# Reshaping a minibinder against a cyanobacterial DUF1311 protein

A tryptophan sits in the helical site considered here, with a phenylalanine nearby and several glutamates along the same face. The site belongs to a DUF1311 domain-containing protein from Cyanobacteriota, and its partner is a 72-residue minibinder. Every structure and outcome below is predicted, with no input from binding experiments.

Target: MQANSANSSSQSNPRSGAIDCSNPQTQQEMNQCAAQGYENADRELQAMYQQMQGQMSDNARSQLETAQKEWVEFRTAECHLEAKANEGGSMYPTVLYRCMERVTRDRMKQLQEQVNVKRQIVN

Starting binder: MKIDGFSEDELFEFFRIQIRYHRRRRLLLDDDDDDETIERLEEELRELIKEHMRAGGSLAPLRREFRALLAA

Modelled complex:
Amino acid sequence: MQANSANSSSQSNPRSGAIDCSNPQTQQEMNQCAAQGYENADRELQAMYQQMQGQMSDNARSQLETAQKEWVEFRTAECHLEAKANEGGSMYPTVLYRCMERVTRDRMKQLQEQVNVKRQIVN
Amino acid sequence: MKIDGFSEDELFEFFRIQIRYHRRRRLLLDDDDDDETIERLEEELRELIKEHMRAGGSLAPLRREFRALLAA
């Protein structure tokens, strides 16, 4: 359906708000795509976290809630440290959000490992 | 740990957050990697506290924040 009109597409304001992140062309697009990647990972983590909570005793759920709050602070501190050299520059959001996505996906792996260990031992 | 652009207070906050997180994770996962990381972070924090005191800084607010480390 995409007709190639060879000139002028850069002036349209796409009303969908969608960004093609397969090949971003500007630093602003890279920044937006990094934020989107982080938002996607965070959404996936929240879904995993909610599923885990539904399967836990009240005590285990309380411990997980405390750990998750502390991890959120850890993510912020780690990624601000990693991005510090870019603070004030145009690449800062890309460096920050790529770190936040990576740390979030690492957390998902840690939580999955915790679930696997519990299933081998519990009950 | 030396990072350009970080104030001393920001570094203290960073170490507090890192140590707390790894201690929590050790309790939940019992991972030997956390023990090693905690030891490293605590040693770096001790060095930062020594630098703070050499510069004439007060120990009292740090004692409240880092009681276990300073008591050792």

The binder's first helix supplies most of the starting interface. Its F14, I17, Q18 and Y21 cover a strip formed by target W71, F74, A77 and L81, while its R20 and R24 form salt bridges with target E73 and E70, respectively. Each candidate applies one or more binder swaps to the running best and is compared with it.

## 1. G57K

Predicted binding is improved by G57K, which joins the running best. Neither glycine nor lysine holds a contact with the target from this loop. Binder L29 newly reaches target E113, but the contacts do not show how the swap helps.

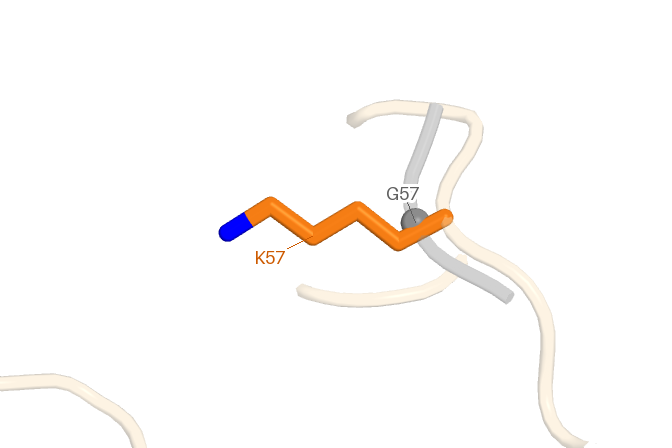
G57K has no target residue close enough to draw; close-ups show old side chains in gray, new ones in orange and target residues in blue. Dashes in these pictures mark polar contacts in a single prediction; a bond that most other predictions lack is treated as absent in the text.

## 2. F14N+R24E+R25Y

With F14N+R24E+R25Y, the candidate ranks far worse and cannot be placed reliably. Binder F14 normally covers the nonpolar target residues A77 and L81, an unlikely home for asparagine, and R24E removes the positive partner of target E70. Binder R25 only grazed target Q110. The three effects cannot be separated.

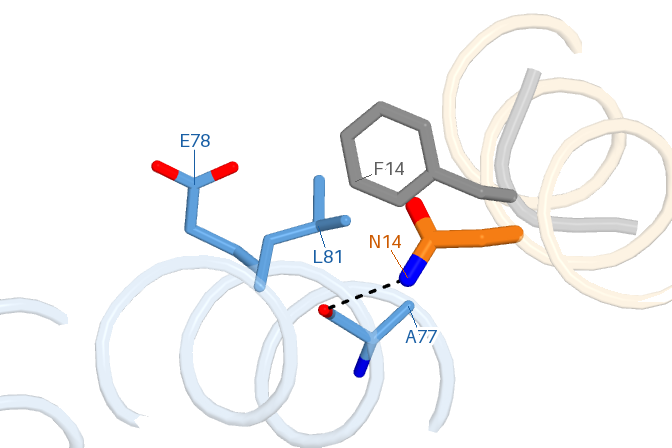
F14N beside target A77, E78 and L81.

## 3. F12R+F14I+Q18I

The modelled interface deteriorates with F12R+F14I+Q18I. Binder position 12 stays clear of the target, and I14 still meets target A77 and L81. Binder I18 keeps target F74 but cannot make glutamine's hydrogen bond to target E78. The binder also moves, breaking the salt bridge from its R20 to target E73, so lost polar contacts may contribute.

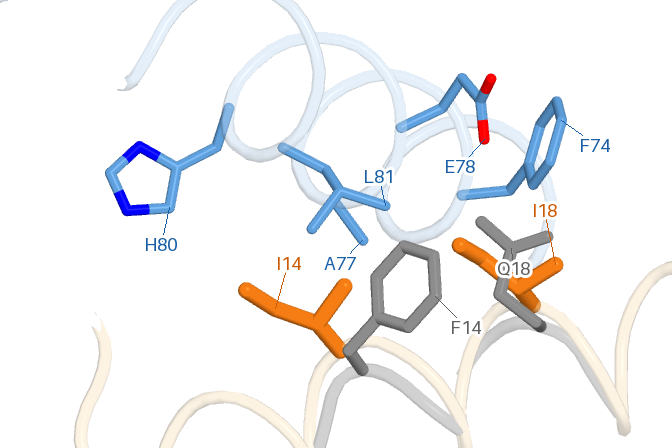
F14I and Q18I with target F74, A77, E78, H80 and L81.

## 4. F14I

On its own, F14I sharply reduces predicted binding. Isoleucine keeps target L81 but loses A77. As the binder resettles, its I3 leaves target L81, its G5 backbone loses a hydrogen bond to target K84, and its R20 leaves target E70. In this background, the smaller branched side chain apparently cannot stand in for the ring.

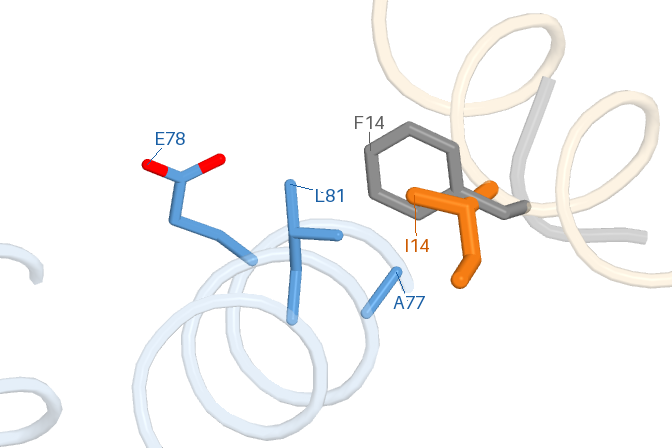
F14I near target A77, E78 and L81.

## 5. F14M+L28I+L29V

F14M+L28I+L29V ranks far worse, and its placement is uncertain. Binder L28 had rested against target Q114, and L29 against target Q110, E113 and Q114. Isoleucine and valine branch close to the backbone and suit helices less well than leucine, which might matter, as might losing the ring at binder position 14.

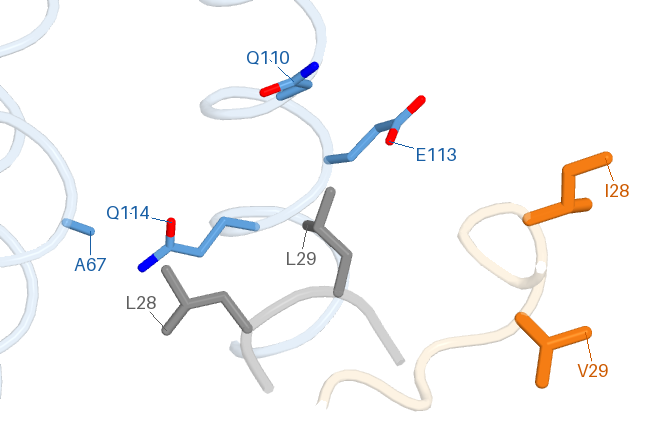
L28I and L29V, laid onto the earlier design's pose, with target A67, Q110, E113 and Q114.

## 6. F6R+F14L+L28I

Predicted binding falls steeply with F6R+F14L+L28I, leaving no dependable model of the complex. Both binder phenylalanines had touched target L81, and F6 also lay along target K84. Arginine there could put like charges together, though the other swaps may share the blame.

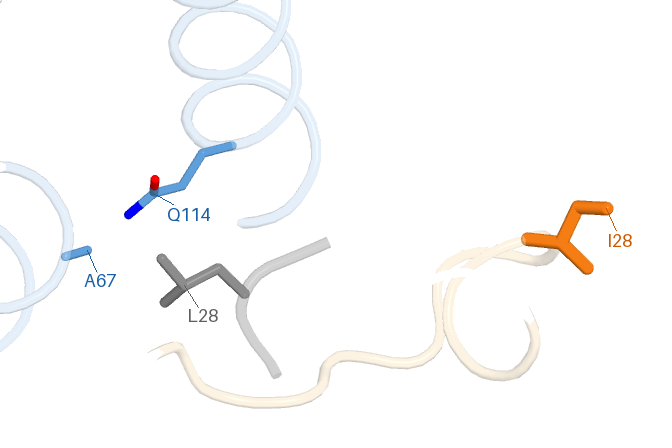
L28I, laid onto the earlier design's pose, with target A67 and Q114.

## 7. D4N+Q18E+Y21R

The candidate carrying D4N+Q18E+Y21R ranks much worse and finds no clear binding position. Binder D4 only brushed target K84, so the other changes look more consequential. Q18E replaces a hydrogen-bond partner of target E78 with a like charge, while Y21R removes the ring lying against target W71 and F74.

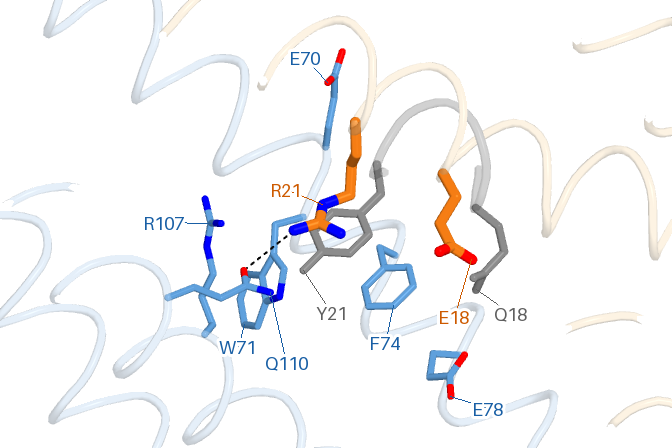
Y21R and Q18E among target E70, W71, F74, E78, R107 and Q110.

## 8. S58T

S58T makes the modelled interface deteriorate severely. Neither side chain has a lasting target contact, yet the binder moves: its F15 and L59 reach target L81, its I3 leaves that residue, and its R20 slips off target E70. An indirect effect on the loop is possible, but the contacts leave the size of the loss unexplained.

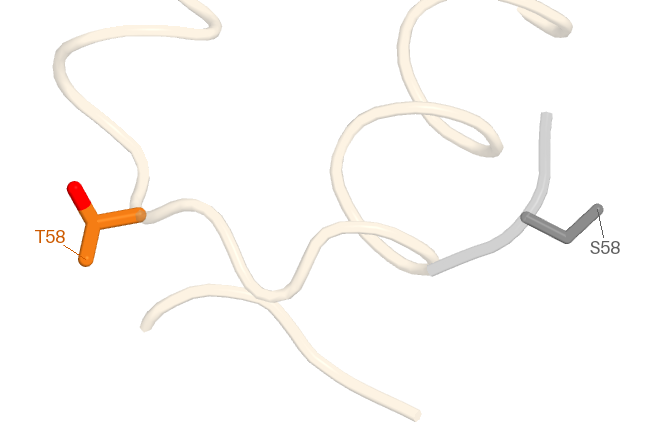
S58T, with the old binder laid onto the new pose and no target residue close enough to draw.

## 9. R24E

Predicted binding is greatly reduced by R24E alone, and no trustworthy arrangement emerges. The binder's arginine had lain against target A67 and formed a salt bridge with target E70. Reversing its charge probably turns attraction into repulsion, which could also account for much of the loss in candidate 2.

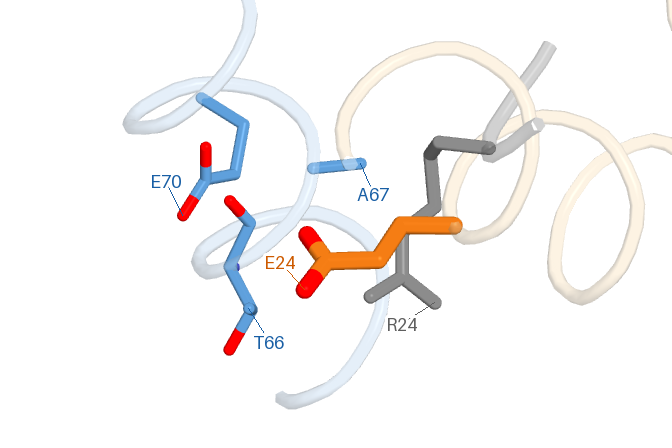
R24E facing target T66, A67 and E70.

## 10. F6W+Y21W+L28I

Combining F6W+Y21W+L28I gives a far worse ranking and an unresolved placement. Larger rings replace binder F6, beside target L81 and K84, and binder Y21, beside target W71 and F74. Tyrosine's hydroxyl, a hydrogen-bond partner for target Q110, also disappears. With no reliable new contacts to inspect, no single swap can be blamed.

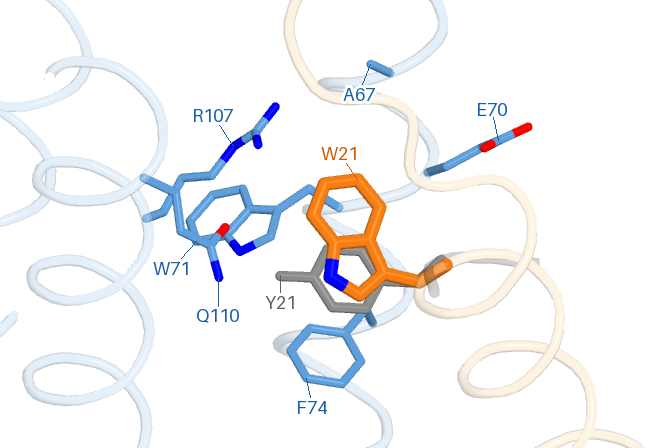
Y21W with target A67, E70, W71, F74, R107 and Q110.

## 11. Q18M

The single swap Q18M ranks far worse. Methionine spreads across target F74, A77, E78 and L81, but gives up the hydrogen bond to E78. The binder repositions, pulling its I17 off target F74 and its I3 off target L81. Extra contact at one position may therefore come at the expense of the surrounding fit.

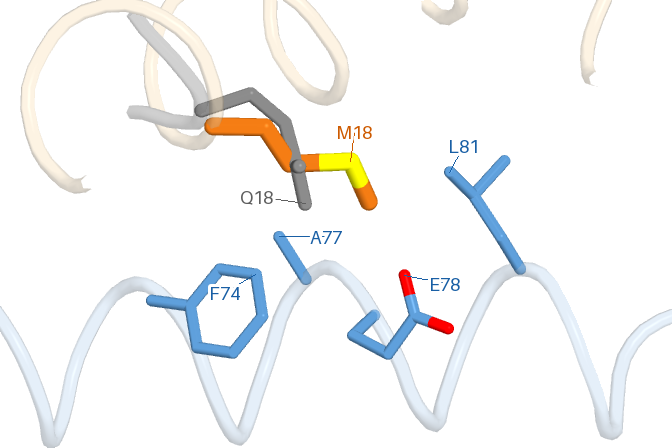
Q18M against target F74, A77, E78 and L81.

## 12. F6M+F14V+L29T

F6M+F14V+L29T reduces predicted binding. Binder M6 preserves the contacts with target L81 and K84, but V14 scarcely reaches target A77 and L81. Binder T29 keeps only target Q114, which binder L28 now leaves. The shorter side chains seem to thin the packing in two separate places.

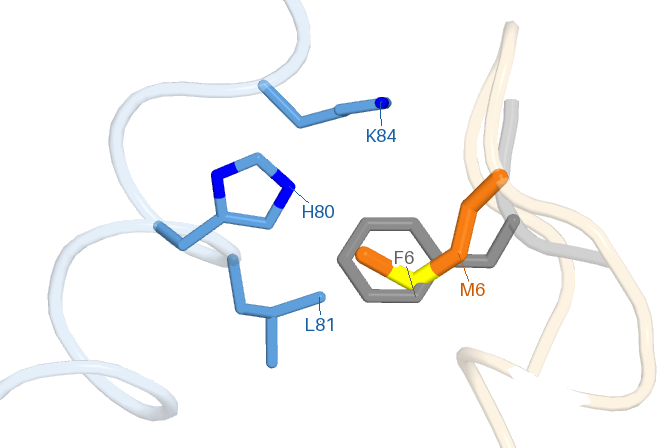
F6M alongside target H80, L81 and K84.

## 13. F6V+I17W+Y21V

With F6V+I17W+Y21V, the modelled interface deteriorates badly and the binder's position is in doubt. Binder I17 had fitted against target E73, F74 and A77, where tryptophan may be too bulky. Meanwhile, the valines remove the rings that covered target L81 and W71.

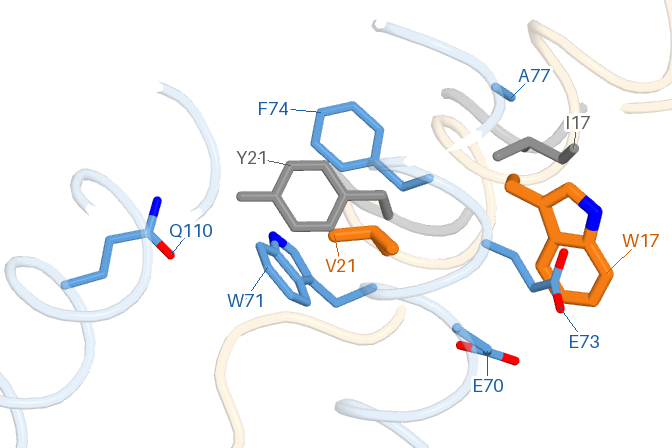
Y21V and I17W with target E70, W71, E73, F74, A77 and Q110.

## 14. R16E+R20Y+R24Q

R16E+R20Y+R24Q ranks much worse, without a convincing docked structure. Binder R16 only skimmed target E73, but R20 and R24 supplied the salt bridges to target E73 and E70. Removing both and adding a negative charge nearby probably suits this acidic patch poorly.

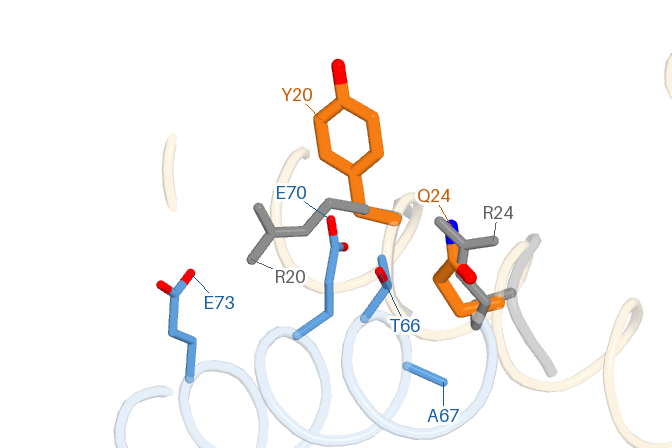
R24Q and R20Y opposite target T66, A67, E70 and E73.

## 15. I3F+F6L+R24A

A large drop in predicted binding follows I3F+F6L+R24A. Binder F3 loses isoleucine's contact with target L81, and L6 hardly reaches it. Binder A24 touches target T66 and A67 but cannot form a salt bridge. Binder R20 picks up the pairing with target E70, apparently too little to offset the combined losses.

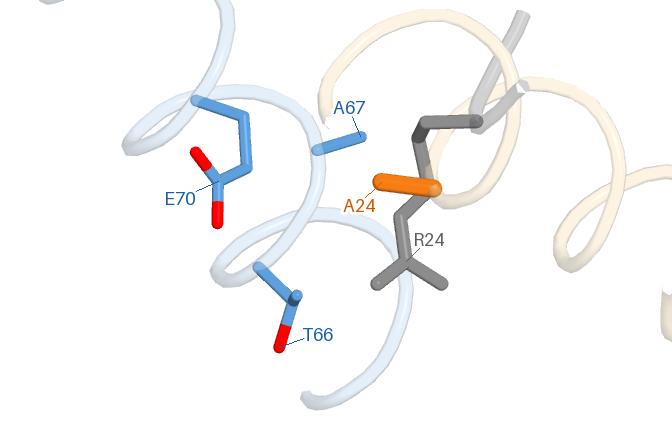
R24A near target T66, A67 and E70.

## 16. Q18M+Y21R+L29A

This candidate, Q18M+Y21R+L29A, ranks far worse and has no well-defined placement. Q18M was already costly alone. Here the binder also loses its aromatic partner for target W71 and F74, and alanine is probably too short to replace leucine against target Q110, E113 and Q114.

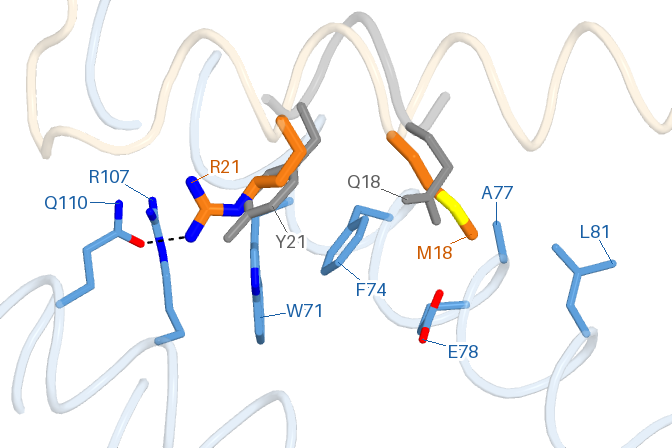
Y21R and Q18M with target W71, F74, A77, E78, L81, R107 and Q110.

## 17. R20K+Y21K+R24H

Predicted binding is strongly reduced with R20K+Y21K+R24H, and the complex cannot be modelled with confidence. Lysine keeps the charge at binder position 20, but histidine is shorter than arginine and mostly neutral, a doubtful partner for target E70. Binder K21 offers no ring to target W71 and F74.

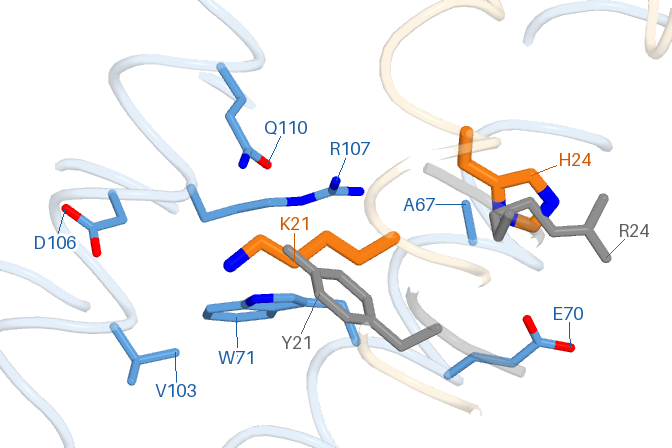
Y21K and R24H with target A67, E70, W71, V103, D106, R107 and Q110.

## 18. Q18I+Y21W+R25L

The modelled interface improves with Q18I+Y21W+R25L, and all three swaps enter the running best. Binder W21 keeps target W71 and F74 and extends to A67, E70 and R107. Binder I18 stays against target F74, and L25 rests on target Q110, which arginine only grazed. Binder F15 and L59 reach target L81 as I3 leaves it.

Broader packing seems to outweigh the lost hydrogen bonds to target E78, K84 and Q110. Q18I and Y21W each appeared in a poorer candidate, so the credit belongs to the combination.

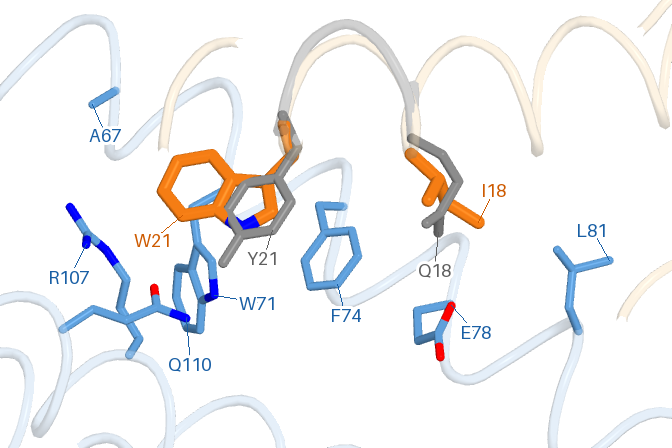
Y21W and Q18I among target A67, W71, F74, E78, L81, R107 and Q110.

## 19. F14I+D33V+R54A

F14I+D33V+R54A ranks better and becomes the running best. Binder I14 retains both target A77 and L81, while positions 33 and 54 make no lasting target contact before or after. Binder R20 regains its contact with target E70 and its salt bridge to E73. F14I was costly alone in the earlier background, so the remodelled helix or the accompanying swaps may accommodate it; the contacts cannot tell which.

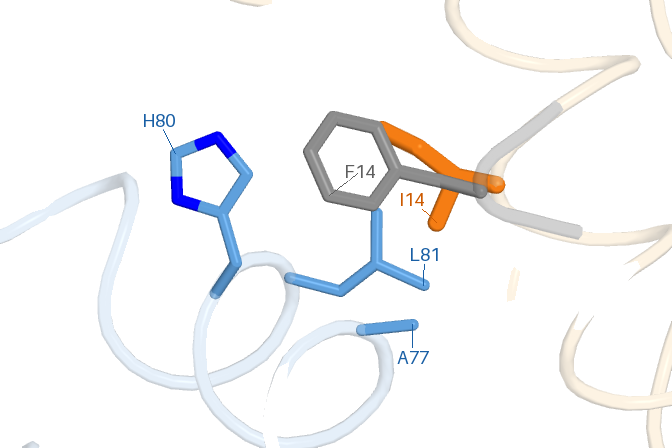
F14I with target A77, H80 and L81.

## What the predictions favor

The overall best is candidate 19, carrying F14I+Q18I+Y21W+R25L+D33V+R54A+G57K. It ranks far better than the start, and its interface is predicted with confidence.

Final binder: MKIDGFSEDELFEIFRIIIRWHRRLRLLLDDDVDDETIERLEEELRELIKEHMAAGKSLAPLRREFRALLAA

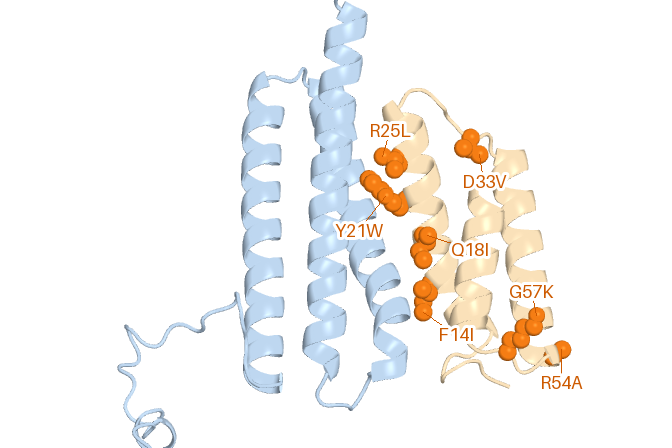
The whole final complex, with the target pale blue, the binder pale orange and side chains that differ from the start as orange spheres.

The predictions favor an aromatic residue at binder position 21 against target W71 and F74, with tryptophan fitting well alongside I18 and L25. Binder positions 14, 15 and 17 supply nonpolar cover for target A77 and L81. Position 14 tolerates isoleucine in the final setting but prefers phenylalanine in the earlier one.

Around this strip, the models favor arginines at binder positions 20 and 24 for target E73 and E70, with the clearest evidence at 24. Binder R63, never swapped, pairs with target E78 and E82 in the final model. At one end, binder F6 and L59 cover the region around target L81 and K84; at the other, leucines 25, 28 and 29 meet target Q110 and Q114.

The predictions argue against negative charge facing the target's glutamates, against charged or small replacements for the central ring, and against shortening the outer hydrophobic side chains, although most of these changes were tried only in combination. Q18M and S58T are each unfavorable alone, a reminder that neither extra contacts nor distance from the target makes a swap safe.